Side-chain swaps in a minibinder against a Bacteroidota NADH dehydrogenase

The site on this Bacteroidota NADH dehydrogenase poses a problem of mixed chemistry. Aromatic and aliphatic side chains lie among acids and lysines, many of them in loops, so a binder must cover nonpolar surface while accommodating charges of both signs. All structures here are computed, and whether a swap strengthens, weakens or preserves binding is likewise calculated, not measured.

The target sequence is: MQTPYDYIFSNFKGSEEELIPLLQKVQNEFGFLSEESMKAIAKFTKVPLSNIYGVATFYAQFRFKPKGKNHIMICRGTACHVKGAPRILEEIESQLKIKEGETTDDLEYSVESVACIGACSLAPCIMINEKVAANLTPQKVKELFIKHTK

The helical, 68-residue starting binder is the first parent sequence: SVDELIRLARDLPKEFRPYAMYMIELRRRGRLSRRSAERLMRRFLREYEDREDRRALRRFFDELIRLN

This is the structural model for those sequences.
């Protein structure tokens, strides 16, 4: 085994039952599951790459693109939806020129919808890294990202 | 090479490693031009003041730009 990932694999036997822990460790080390890392896991475990992708895409925890420098979480819960979260998400996607689940080309922003960010009373809101932006309107969203659009 | 880039990524600040790995992927797929990689290098070098971190970043980007 002669890959840059060998130090990650050193405590594993290379069996198929280790697939989830291997994917988890790679993601913890590098922040997401790159194509090269999944190929390395496939070779190490002797599991076909297509099966690796099948497993990795089935579990919501796995990420195939890195978080941007400013990671945006928006709640998709019903209470937040009624208070206008979809319109806020729409404006974010327009300002950043990406879709939910994507990362901007300059790696500054990523957007993820989550079940709950724990701030429903402040809805519609988003979390940017560790900070909540509350009581949002499309105009406030535009103001938050004005530097990116210019 | 890709293997060399991944090895160089280990020497980068931990918070930058995801970006390094993604840039390798984009470069291999023809989605990150040499010019864009140079722009990203200049941008990210401004964000790191530590001399060793800047040196590691420069080594990574130099190798990234050379990737076919």

Introduced into the binder's second helix, Arg29→Lys gives improved predicted affinity. Both residues form a salt bridge with target Glu35, and binder Glu25 now also rests against that glutamate. Lysine's smaller charged group may let these neighbors fit more closely. This candidate becomes the parent sequence.

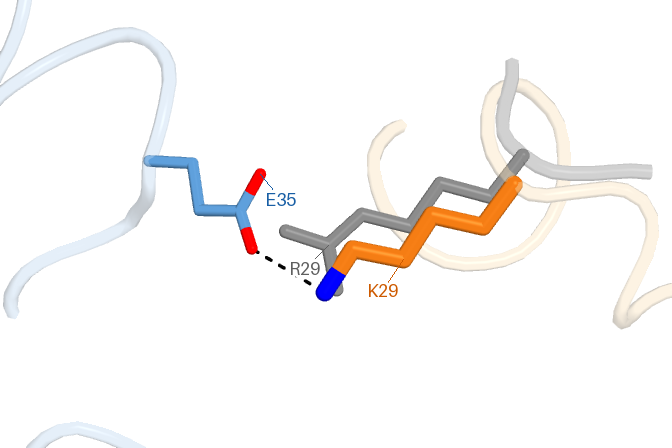
Arg29→Lys beside target Glu35, with the old side chain in gray, the new one in orange and the target's residues in blue. Here and below, any dashes link polar atoms that lie close in one sampled model; a bond that most other predictions lack is treated as absent in the text.

The computed verdict on Arg28→Ser is essentially unchanged binding. This second-helix arginine pairs with target Glu36 but also lies near the positive Lys39, whereas serine makes no lasting contact. Attraction and repulsion may roughly cancel. The parent sequence is kept.

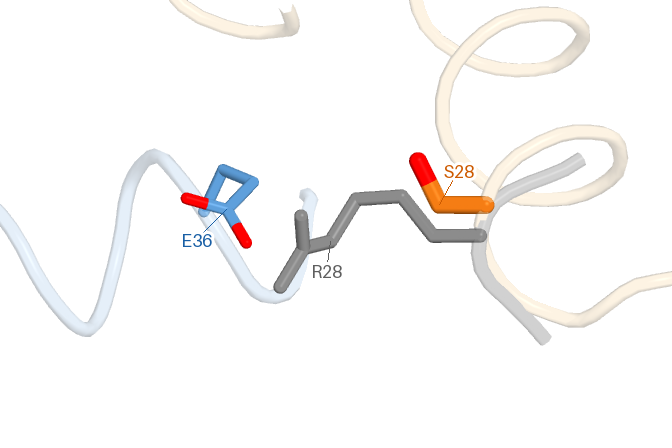
Arg28→Ser with target Glu36.

In the Glu25→Pro variant, predicted recognition of the target is far poorer. Glu25 hydrogen-bonds to the backbone of target Glu35, despite their like charges. Proline cannot supply that bond and probably distorts the second helix. The variant cannot be placed reliably on the target and is discarded.

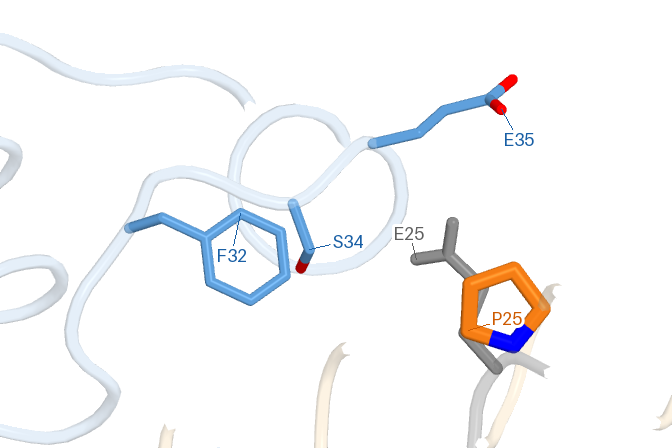
Glu25→Pro with target Phe32, Ser34 and Glu35.

Should Tyr22→Ile be adopted, the target is expected to be held much more weakly. The tyrosine extends from the second helix to target Phe32, Lys65, Pro66 and Leu107. With isoleucine no dependable bound arrangement emerges, perhaps because a short, branched side chain cannot span this surface. Tyrosine stays.

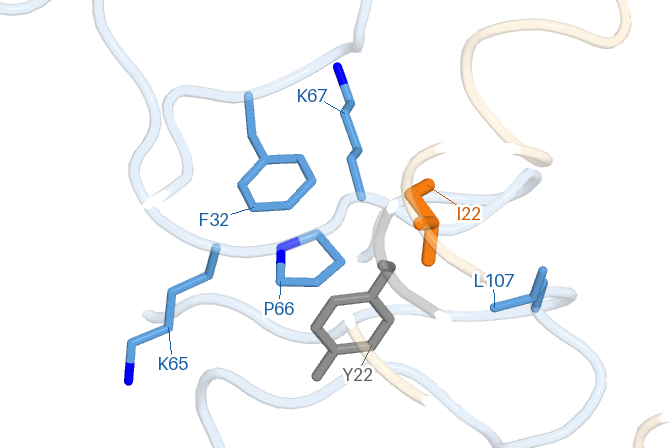
Tyr22→Ile with target Phe32, Lys65, Pro66 and Leu107.

Consider Arg10→Ile, which greatly improves modelled binding. In the first helix, arginine lies against target Tyr7, while isoleucine also engages Pro4 and Phe30, a nonpolar cluster that plausibly suits a hydrocarbon better than a charge. Elsewhere, binder Arg17 gains a hydrogen bond to the target's Glu29 backbone, Tyr22 reaches target Thr103 and Leu26 meets target Asp105, although binder Tyr19 loses a backbone bond to Lys69. The swap joins Lys29 in the parent sequence.

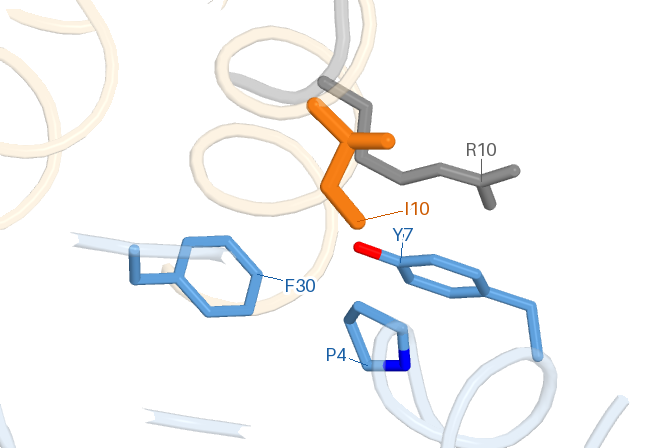
Arg10→Ile with target Pro4, Tyr7 and Phe30.

Introduced into this parent, Tyr22→Arg leaves predicted affinity about the same. Arginine retains the contacts with target Phe32, Lys65, Pro66 and Leu107, though it loses Thr103 and brings like charge near Lys65. Its length and flat end may imitate the ring in a way isoleucine cannot. The swap is not retained.

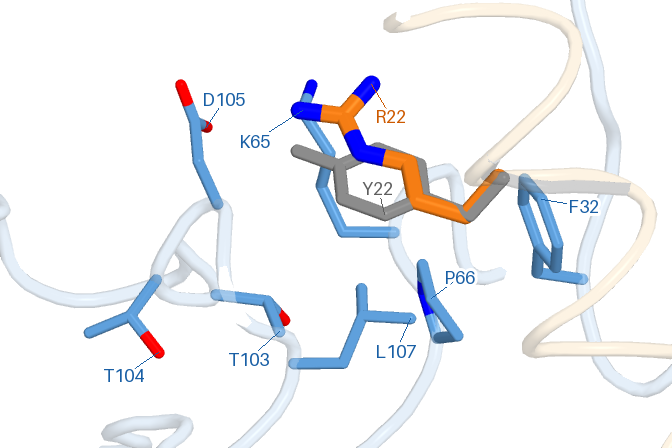
Tyr22→Arg with target Phe32, Lys65, Pro66, Thr103 and Leu107.

The verdict on Pro18→Glu is reduced binding in the model. The proline, early in the second helix, sits against target Phe30 and Gly31. Glutamate gives up Phe30, reaches Phe32 and Pro66, and hydrogen-bonds to the Lys67 backbone. These gains apparently do not repay the loss of a compact nonpolar ring, and proline is kept.

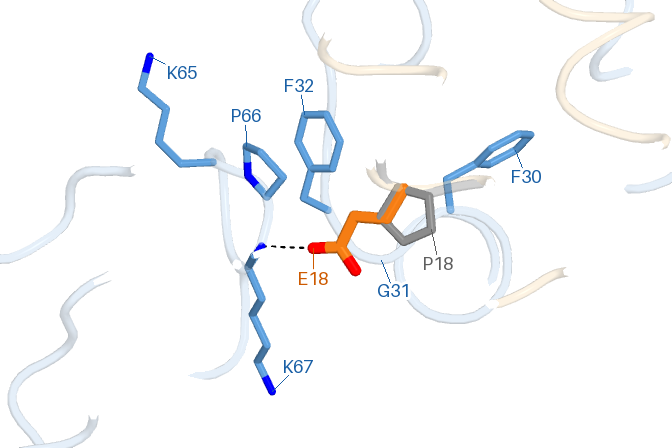
Pro18→Glu with target Phe30, Gly31, Phe32, Pro66 and Lys67.

In the Ile10→Gln variant, computed recognition is much poorer. Glutamine touches target Pro4 but not Tyr7 or Phe30, and binder Arg17 loses both Phe30 and its bond to the Glu29 backbone. Together with the arginine result, this suggests that position 10 needs nonpolar character, not merely the absence of charge. Isoleucine remains.

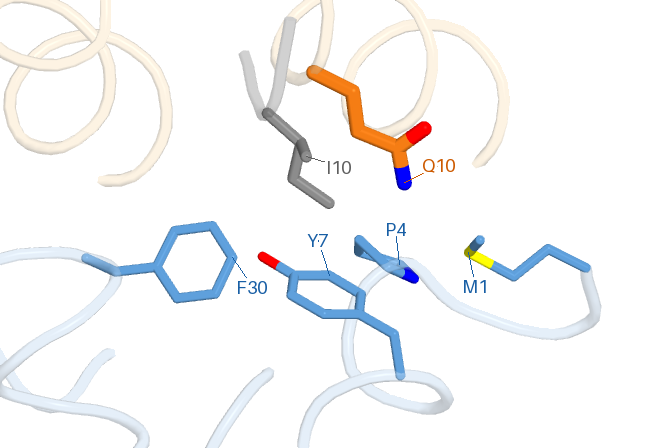
Ile10→Gln with target Pro4, Tyr7 and Phe30.

Should Met23→Lys be adopted, the predicted hold on the target weakens. Methionine in the second helix nestles against target Leu107, which lysine only grazes. A charged tip is probably a poor partner for leucine, even on a side chain of similar length. The candidate is set aside.

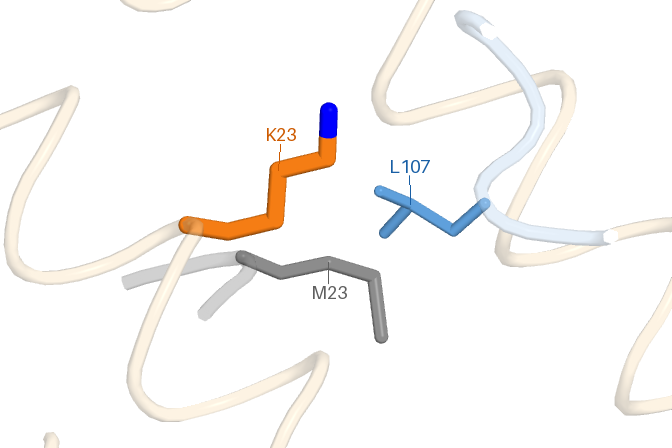
Met23→Lys with target Leu107.

Consider Val2→Ala, which worsens modelled binding. Valine, at the start of the first helix, leans on target Glu36, and alanine seems too short to maintain the contact. Distant contacts with target Glu29, Thr103 and Asp105 also lapse, but such losses recur with unrelated swaps and are hard to interpret. Valine is retained.

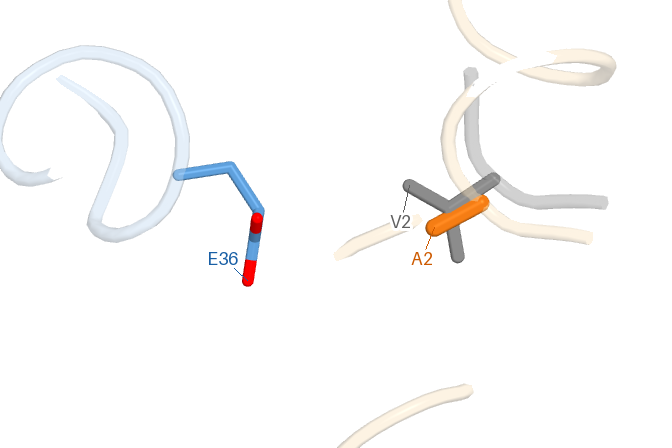
Val2→Ala with target Glu36.

Introduced near the start of the second helix, Lys14→Val lowers predicted affinity. Lysine only brushes target Asn28 and Glu29, and valine has no persistent partner. Removing a positive charge near Glu29 may matter, as may the loss of the salt bridge from binder Arg31 to target Asp105, but the local contacts explain little. Lysine stays.

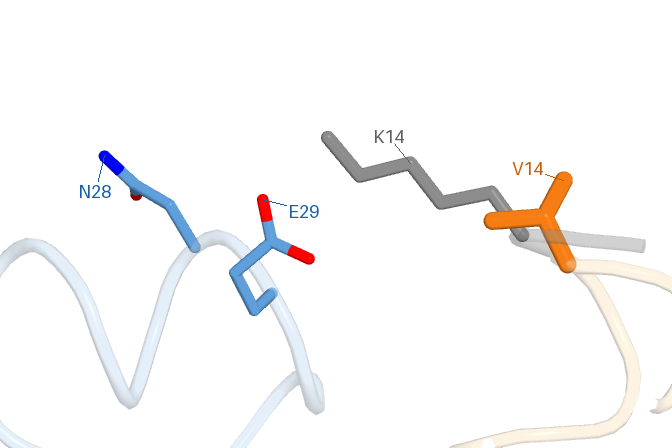
Lys14→Val with target Asn28 and Glu29.

The computed verdict on Arg17→Leu is reduced binding. This second-helix arginine forms a salt bridge with target Glu29, hydrogen-bonds to its backbone and lies against Phe30. Leucine preserves only the Phe30 contact, so the polar interactions are the likely missing contribution. The parent sequence stands.

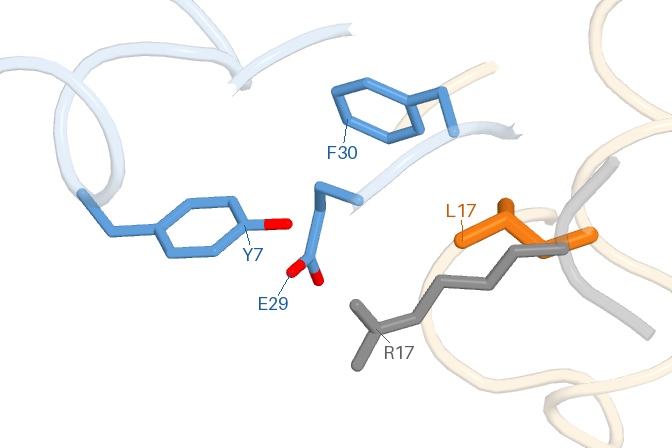
Arg17→Leu with target Glu29 and Phe30.

In the Glu25→Asn variant, recognition is predicted to be far poorer. Asparagine removes the like-charge pairing with target Glu35, but scarcely reaches that residue and loses the hydrogen bond to its backbone. As with proline, the result suggests that glutamate's reach and bonding outweigh the repulsion. Glutamate is kept.

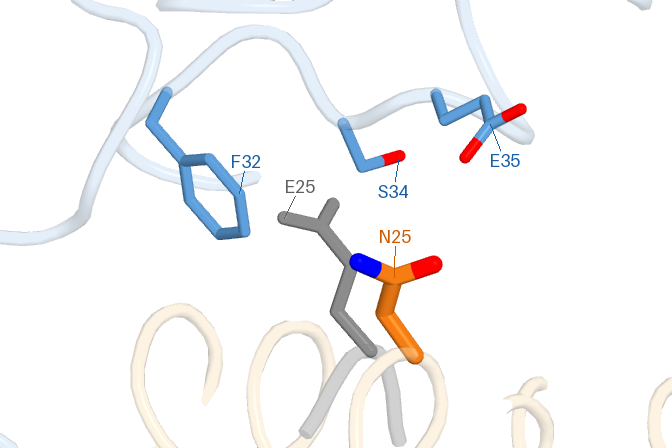
Glu25→Asn with target Phe32, Ser34 and Glu35.

Should Arg31→Tyr be adopted, the target is expected to be held more weakly. From the loop after the second helix, arginine forms a salt bridge with target Asp105, while tyrosine finds no stable partner. New bonds from binder Tyr19 to the target's Lys67 and Lys69 backbone apparently do not compensate, and the swap is dropped.

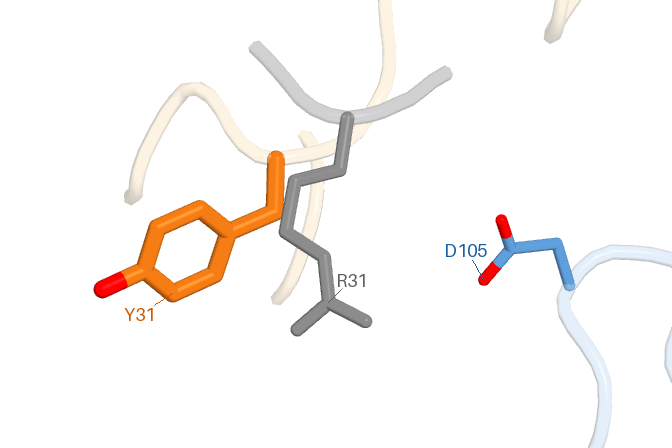
Arg31→Tyr with target Asp105.

Consider Lys29→Arg, which worsens predicted binding. This reversal preserves the salt bridge with target Glu35, but binder Glu25 no longer rests against that residue, although its hydrogen bond persists. The preference for lysine thus holds in both sequence backgrounds, plausibly through local fit, and lysine remains.

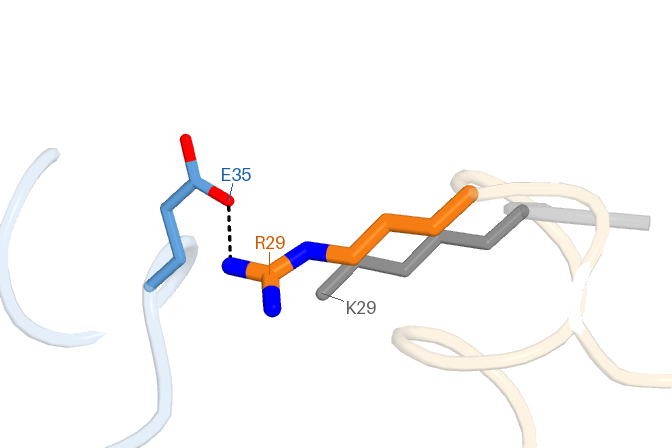
Lys29→Arg with target Glu35.

Introduced into the parent sequence, Tyr22→Phe improves computed affinity. Phenylalanine keeps the contacts with target Phe32, Pro66, Thr103 and Leu107 and gives up Lys65. Binder Glu25 gains contact with target Ser34, although binder Lys29 now approaches the like-charged Lys65. The ring presumably supplies the needed reach without a hydroxyl that is costly to shield from water. This swap is carried forward.

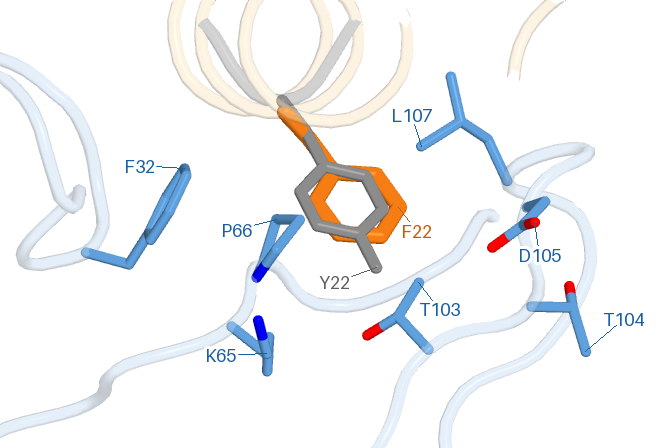
Tyr22→Phe with target Phe32, Lys65, Pro66, Thr103 and Leu107.

The best design overall carries Arg10→Ile/Tyr22→Phe/Arg29→Lys. It is predicted to bind far better than the starting binder, with a confidently modelled interface.

Its sequence is: SVDELIRLAIDLPKEFRPYAMFMIELRRKGRLSRRSAERLMRRFLREYEDREDRRALRRFFDELIRLN

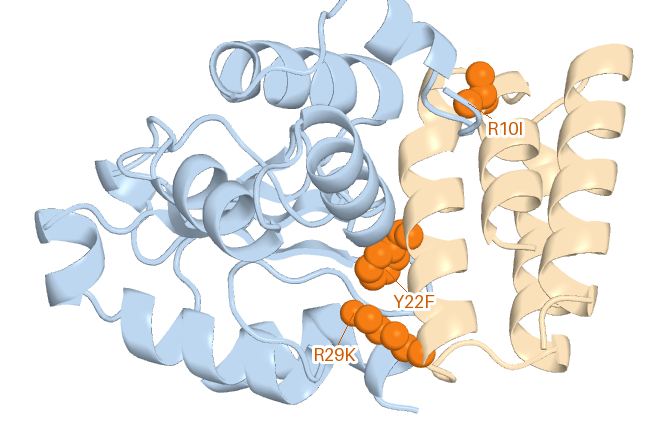
The final complex, with the target in pale blue, the binder in pale orange and the side chains that differ from the start as orange spheres.

For this target, the predictions favor nonpolar side chains over two patches. Binder position 10 is best served by isoleucine against target Pro4, Tyr7 and Phe30, with binder Pro18 also covering Phe30. Position 22 needs reach across target Phe32, Pro66 and Leu107: phenylalanine does best, with tyrosine and arginine about equal behind it. Binder Met23 adds cover for Leu107, and Val2 supplies useful bulk against target Glu36.

Around these patches, the predictions favor particular polar partners: binder Arg17 and Lys14 by target Glu29, Glu25 for the backbone of target Glu35, Lys29 for its carboxylate, and Arg31 for target Asp105. The salt bridge from binder Arg28 appears dispensable. The swaps to avoid are those that put polar or charged groups at positions 10, 18 or 23, shorten position 2, place a short branched residue at 22, replace Glu25 with proline or asparagine, or remove the positive charge at 14, 17 or 31.